The target was the probable GTP-binding protein EngB from Pseudomonadota.

Target sequence: MTVFDQARLLRTVAELSQLPSEAGREVAFAGRSNAGKSSAINTLTRRRRLAYVARQPGKTRTIQLFEVAPQRFLVDLPGYGYARVSESLRRQWGQLVDGYLAQREALQGLVLIMDVRHPLMPLDRQLLAWFAPRHRPVHILLTKADKLSRNQALAALRQVEQWTATSGMMCSVQLFSSLAGTGVEPARAVVAGWLDLPVAQPIEKAGAQNKNPRLKGSKAGGKNALIGIKAPAQGGEAGDDETSSAN

Starting minibinder, 91 residues: MKEEKIEKFKKEEKKFHEDLLKDKKITEEEVWSKDFKFIVKQLDFLSKLVDDDGGDPLTEKEIYDLEEEFAEKFIKFMKEFKKELKEREKK

The predicted pose of the binder on its target:
């Protein structure tokens, strides 16, 4: 049992003025459409469909807040990519994401979702570079690690770690698989730390070997790099199941 | 036709970054917001090239190469602006 088991959808907003007061703590999730962001949120919270609220073409771009404890939220930002949406919807996406990431004082850290088979896509790198001056921690989840062999997944992990280090960004990185459960507990530890929550009730009494940082951008995922799993190597396009209707 | 649109957009991108670096009064917060708006503009531009009317639509490789170029120029700009901002603070 974890504090995340209590997660519930608190609010869906289309405008920043609809966000709750900034008295609490928020951890945001961002990533390309189809990178596995919704699956990661559902896995972290042990929910099948918490983040899978109807995703239909043409839907207004929104931010979803999931309350995991009083005044402690997971914030699901709308995914990015070249999905076939109107120019006006793309501008709405931009205004929501820019306004949230630029101005939200309750934001404690950003979890950035990348498909391990296509890490560091150009837009991922642009977003990281754009966000870095905010001096807020970033934790990268390399999702769908089950789709690669262990050696391939570890190579992708090292590639991303090297890129972030060379670029001067203070990011932590880990492998993650919703399907296989790879990296779920370390990811929970990072997010719980940013939310100022214990991972499990009361896990700290159990003598957790937790050098994992409550410090911003810490190495919880990076240092304890998660072992890839027995996922088959998968070539080809992003033929992974889209998280629903990502276009 | 697509080459003309691409060249025009690259000129716009270059001017956008040059104007930001030359504006000695612009705040970091203003640059931050303008940069994100330009990222959205890049996405919109690429989307229109994918859906182009009857010319030669971009191949996947051509789209990726443009995305790569946009990202590299943006990262370079962020480094240049960070350096410029430090120089302003010393005055």
């Amino acid at each position: 049992m974890t504090v995340f088991d209590q997660a519930r959808l608190l609010r869906t907003v289309a405008e920043l003025s609809q966000l709750p007061s900034e008295a609490g703590r928020e951890v945001a999730f961002a990533g390309r459409s189809n990178a596995g962001k919704s699956s990661a949120i559902n896995t972290l919270t042990r929910r099948r469909r918490l983040a899978y609220v109807a995703r239909q073409p043409g839907k207004t771009r929104t931010i979803q807040l999931f309350e995991v404890a009083p005044q402690r939220f997971l914030v699901d930002l709308p995914g990015y990519g070249y999905a076939r949406v109107s120019e006006s919807l793309r501008r709405q996406w931009g205004q929501l994401v820019d306004g949230y990431l630029a101005q939200r004082e309750a934001l404690q850290g950003l979890v950035l979702i990348m498909d391990v088979r296509h890490p560091l896509m150009p837009l991922d790198r642009q977003l990281l570079a754009w966000f870095a001056p905010r001096h807020r921690p970033v934790h990268i989840l390399l999702t769908k690690a089950d789709k690669l062999s262990r050696n391939q997944a570890l190579a992708a992990l090292r590639q991303v770690e090297q890129w972030t280090a060379t670029s001067g960004m203070m990011c932590s990185v880990q492998l993650f698989s919703s399907l296989a459960g790879t990296g779920v507990e370390p990811a929970r530890a990072v997010v719980a730390g940013w939310l100022d929550l214990p991972v499990a009730q009361p896990i700290e009494k159990a003598g957790a070997q937790n050098k994992n940082p409550r410090l911003k951008g810490s190495k919880a995922g990076g240092k304890n790099a998660l072992i890839g799993i027995k996922a088959p190597a998968q070539g080809g396009e992003a033929g992974d199941d889209e998280t629903s209707s990502a276009n | 036709m697509k080459e003309e649109k691409i060249e025009k957009f690259k000129k716009e991108e270059k001017k956008f970054h040059e104007d930001l670096l030359k504006d000695k009064k612009i705040t970091e917060e203003e640059v931050w917001s303008k940069d994100f708006k330009f990222i959205v503009k890049q996405l919109d531009f690429l989307s229109k090239l994918v859906d182009d009317d009857g010319g030669d639509p971009l191949t996947e490789k051509e789209i990726y190469d443009l995305e790569e170029e946009f990202a590299e120029k943006f990262i370079k700009f962020m480094k240049e602006f960070k350096k410029e901002l430090k120089e302003r603070e010393k005055k």

All structures and outcomes here were computed, and none has been checked by experiment.

## Asp44Phe

Asp44Phe was predicted to be a large regression from the starting design. Asp44, on the binder's second helix, had formed a salt bridge with target Arg90, despite lying against the similarly charged Glu87. With phenylalanine there, the binder could not be placed reliably on the target. Trading a charge pair for a greasy ring between charged neighbours probably explained the loss.

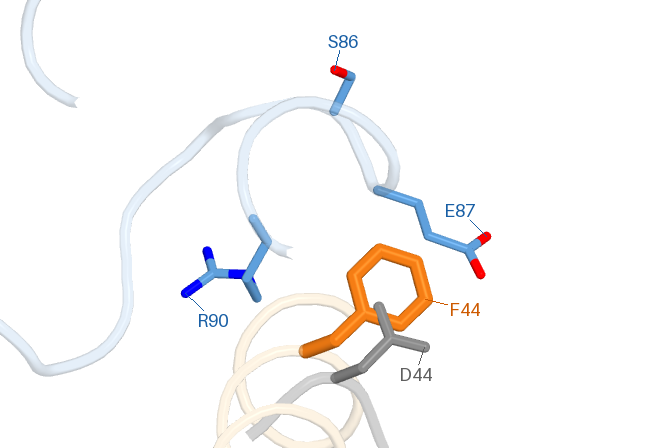
Asp44Phe beside target Ser86, Glu87 and Arg90, with the old side chain in gray, the new one in orange and target residues in blue. In every panel, a dashed line is a polar contact in that particular model; a bond that most other predictions lack is treated as absent in the text.

## Phe74Gln

According to the prediction, Phe74Gln made the binder better at holding the target. Phe74, on the third helix, had rested against target Gln126 and Trp130. Glutamine stayed against Gln126 and hydrogen-bonded to its backbone, a polar interaction that may account for the gain. Elsewhere, binder Asp35 met target Trp130, while binder Ser33 lost its hydrogen bond to target Asp98. This mutant became the running best.

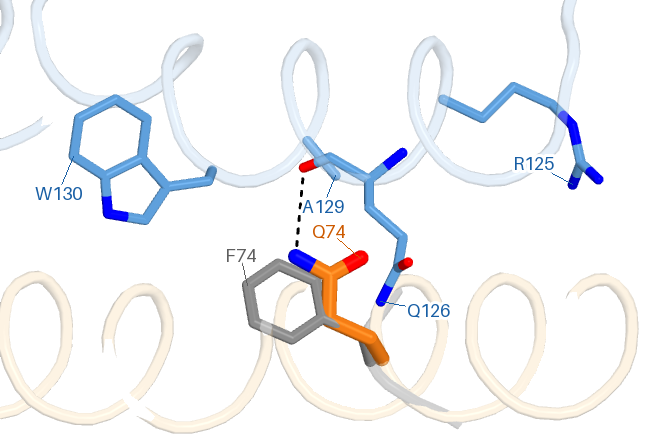
Phe74Gln with target Arg125, Gln126, Ala129 and Trp130.

## Glu68Arg

Per the model, Glu68Arg probably lowered affinity for the target sharply. Glu68, on the third helix, had made a salt bridge with target Arg125. The replacement put two positive charges close together, and the binder shifted on the target. Turning attraction into repulsion was the likely cause, and Glu68 stayed.

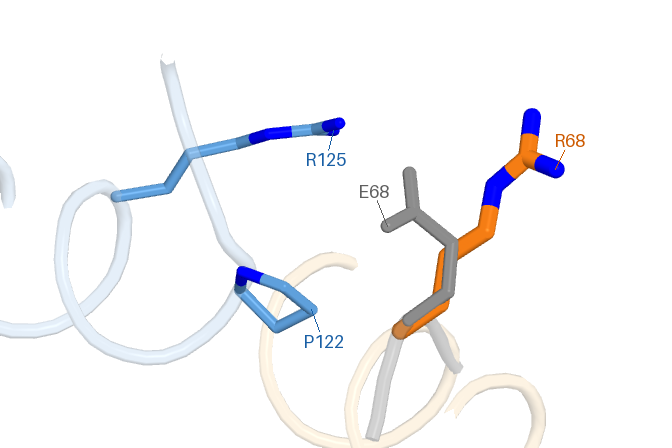
Glu68Arg near target Pro122 and Arg125.

## Phe36His

Honestly, the Phe36His mutant looked like a big step backward in the prediction. From the second helix, Phe36 had nestled among target Trp93, Gly94, Val97, Asp98 and Trp130. Histidine left no trustworthy model of the complex. Its ring is smaller and more polar, presumably a poor match for this largely hydrophobic patch, and the replacement was dropped.

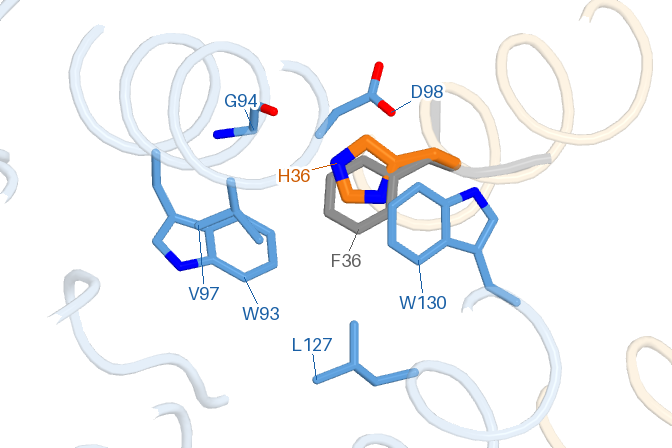
Phe36His laid onto the earlier design's pose, among target Trp93, Gly94, Val97, Asp98, Leu127 and Trp130.

## Tyr64Ala

Predicted engagement of the target waned steeply with Tyr64Ala. The tyrosine, on the third helix, had lain against target Met121 and Pro122, and without it the binder's position became uncertain. Aromatic rings sit well against proline and methionine, and alanine's methyl group probably could not cover the same surface. The running best kept Tyr64.

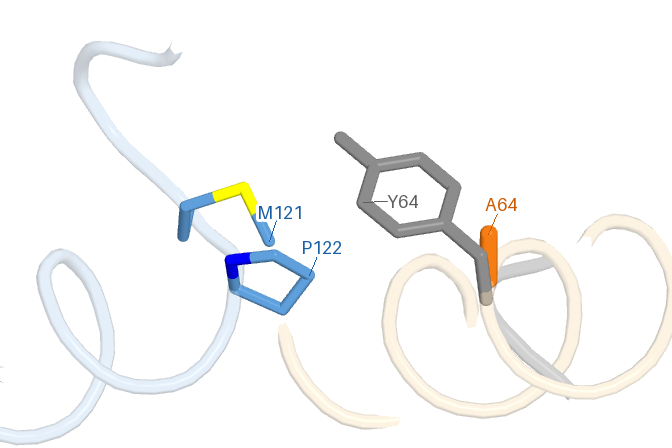
Tyr64Ala overlaid on the earlier design's pose, with target Met121 and Pro122.

## Ala71Val

Ala71Val came out as a major computed regression from the running best. Ala71, on the third helix, had sat against target Pro122 and Gln126, and the valine mutant found no convincing placement. The helix may approach the target too closely here to admit a branched side chain, and valine also favors helices less than alanine does. Alanine remained.

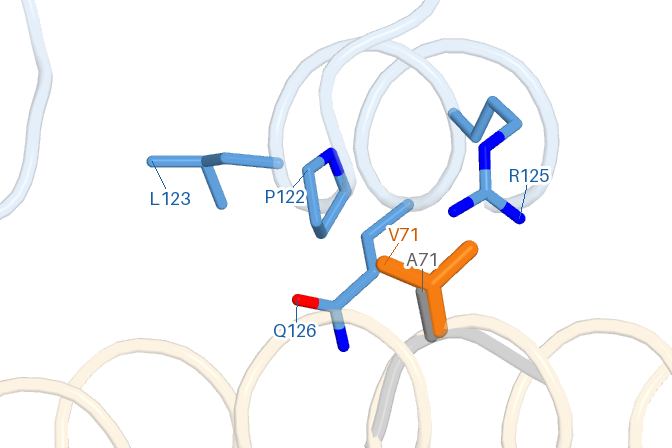
Ala71Val laid onto the earlier design's pose, beside target Pro122, Leu123, Arg125 and Gln126.

## Leu43Tyr

The prediction had Leu43Tyr making the binder much worse at holding the target. Leu43, on the second helix, had made hydrophobic contact with target Trp93 and Leu123. No dependable arrangement emerged with tyrosine, whose long, rigid ring and polar hydroxyl may not fit a space suited to leucine. The mutant was set aside.

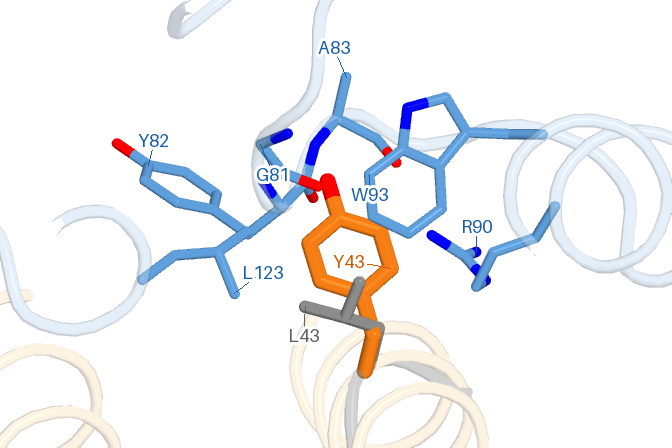
Leu43Tyr overlaid on the earlier design's pose, with target residues including Tyr82, Arg90, Trp93 and Leu123.

## Ile75Lys

By the model's account, Ile75Lys probably cut affinity severely. Ile75, on the third helix, had leaned against target Arg125, whose side chain has a hydrocarbon stem as well as a charged tip. With lysine, the binding geometry was unresolved. A positive charge next to that arginine plausibly spoiled a useful nonpolar contact, and isoleucine was retained.

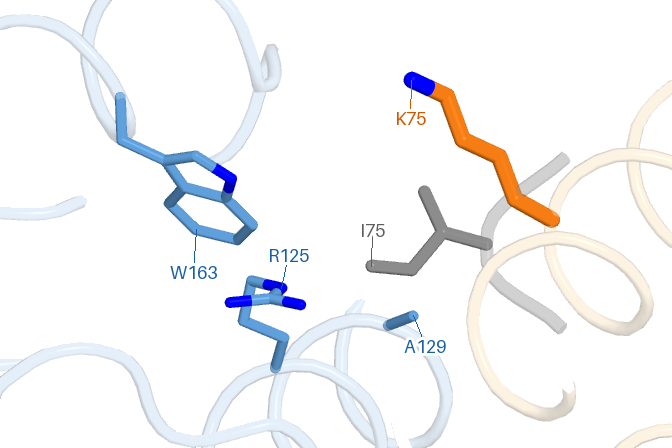
Ile75Lys with target Arg125, Ala129 and Trp163.

## Asp35Ser

As modelled, the Asp35Ser mutant looked like a step backward. Asp35, on the second helix, had touched target Trp130, whereas the shorter serine made no consistent contact with the target. Binder Gln74 gained a further hydrogen bond to target Gln126, but that apparently did not compensate for losing aspartate's reach or charge. The running best was unchanged.

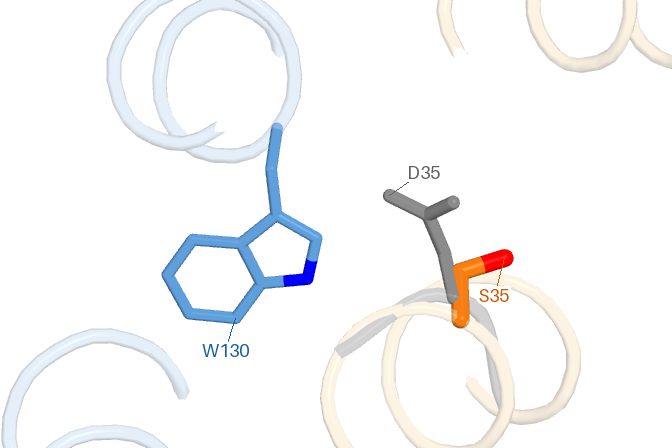
Asp35Ser next to target Trp130.

## Trp32Tyr

Computed engagement of the target intensified with Trp32Tyr. In the running best, Trp32 on the second helix had hydrogen-bonded through its backbone to target Trp130 and rested against Pro133 and Arg134. Tyrosine did the same with a smaller aromatic ring, so the contacts did not explain the gain. The replacement joined Phe74Gln in the running best.

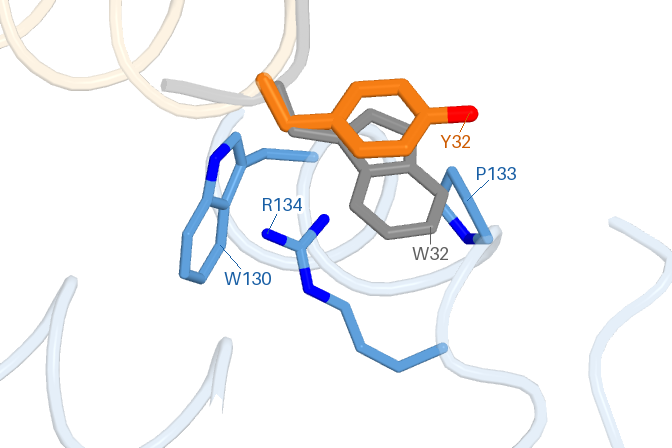
Trp32Tyr with target Trp130, Pro133 and Arg134.

## Leu43Lys

Leu43Lys registered as a large predicted regression from the running best. Leucine had been tucked against target Arg90, Trp93 and Leu123. The mutant adopted a different pose altogether, in which Lys43 touched target Arg55. Burying a positive charge among hydrophobic groups and beside an arginine was probably too costly. Leu43 stayed, having fared much better than both an aromatic and a charged alternative.

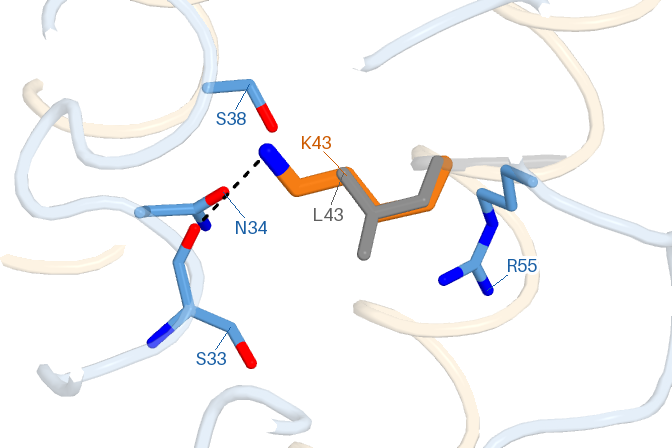
Leu43Lys with the old binder laid onto the new pose, near target Ser33, Asn34, Ser38 and Arg55.

## Ala71Trp

According to the prediction, Ala71Trp left the binder far worse at holding the target. Where alanine had fitted against target Pro122 and Gln126, tryptophan gave no credible docked arrangement and was discarded. Together with the valine mutant, this suggested that the position had room for only a very small side chain.

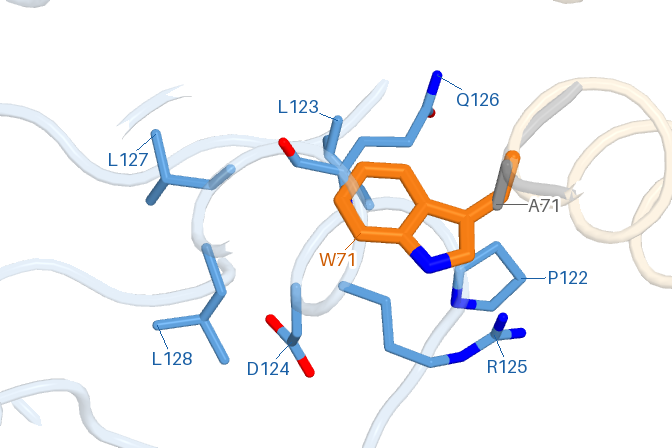
Ala71Trp laid onto the earlier design's pose, along target residues Pro122 through Leu128.

## Tyr32Ala

Per the model, Tyr32Ala probably lowered affinity for the target. Alanine preserved the hydrogen bond from the binder's backbone to target Trp130, which needs no particular side chain, but lost the contacts with target Pro133 and Arg134. Both tyrosine and tryptophan had covered those residues, so a ring seemed useful here. Tyr32 was kept.

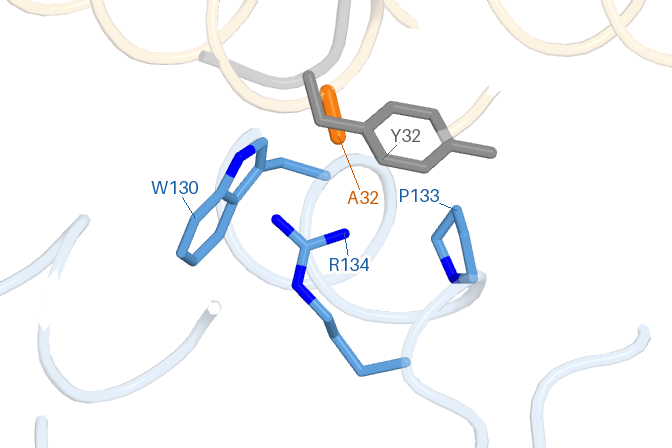
Tyr32Ala beside target Trp130, Pro133 and Arg134.

## Asp35Asn

Frankly, the modelled Asp35Asn mutant looked like a step back. Asparagine, similar in size to aspartate but neutral, still touched target Trp130. Binder Ser33 regained its hydrogen bond to target Asp98, while binder Gln74 lost its bond to the backbone of target Gln126. Since serine had also fallen short, the negative charge may have mattered more than simply reaching Trp130. Asp35 remained.

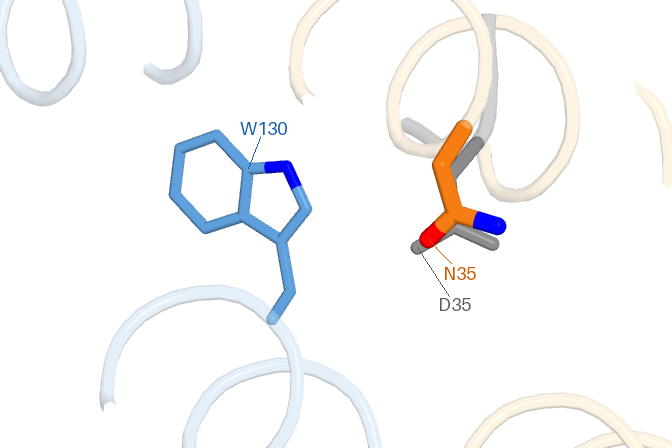
Asp35Asn alongside target Trp130.

## Asp51Lys

Predicted engagement of the target strengthened with Asp51Lys. This position lay in a binder loop, and neither side chain made lasting contact with the target. Binder Ser47 also lost a hydrogen bond to target Arg90, so the contacts offered no explanation. The charge reversal might have acted at longer range or through the loop's shape. It was carried into the running best.

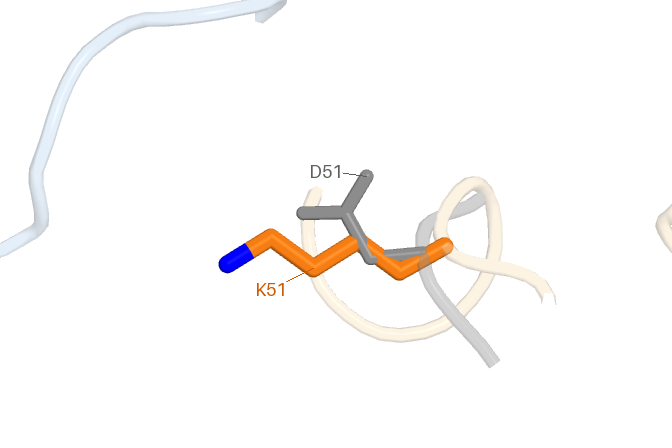
Asp51Lys with the old binder laid onto the new pose and no target residue near enough to draw.

## The design and its interface

The best design overall carried Trp32Tyr/Asp51Lys/Phe74Gln. It was predicted to be far better than the start, and its interface was modelled with confidence.

Its sequence: MKEEKIEKFKKEEKKFHEDLLKDKKITEEEVYSKDFKFIVKQLDFLSKLVKDDGGDPLTEKEIYDLEEEFAEKQIKFMKEFKKELKEREKK

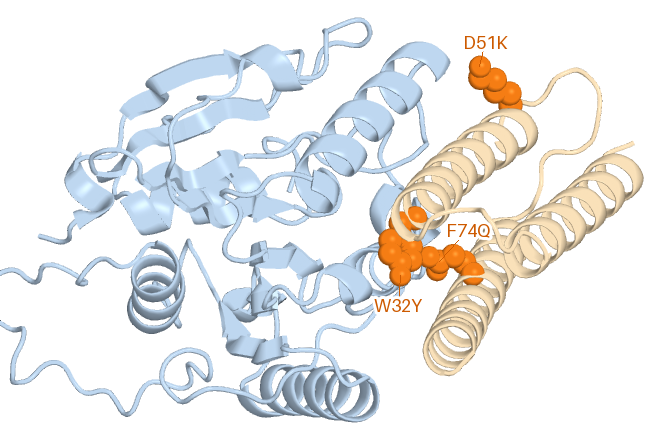
The whole final complex, with the target in pale blue, the binder in pale orange and the Trp32Tyr/Asp51Lys/Phe74Gln side chains as orange spheres.

The predictions favored a hydrophobic centre on the binder's second helix, with Phe36 in the patch around target Trp93, Val97 and Trp130, and an aliphatic Leu43 against target Leu123. They also favored aromatic rings against the target's prolines, with binder Tyr32 at Pro133 and binder Tyr64 at Pro122. On the third helix, position 71 did best as a tiny alanine, and position 75 as a nonpolar isoleucine beside target Arg125.

Among polar residues, the predictions favored acids opposite the target's arginines, pairing binder Asp44 with Arg90 and binder Glu68 with Arg125. They preferred a glutamine at binder position 74, bonding to the backbone of target Gln126, and an aspartate at 35 beside target Trp130. Lysine at 51 helped for reasons the contacts left open. The replacements to avoid were those that added bulk at 71, stripped the rings from 32 or 64, made 36 or 43 more polar, removed the interface acids, or set a positive charge against Arg90 or Arg125 of the target.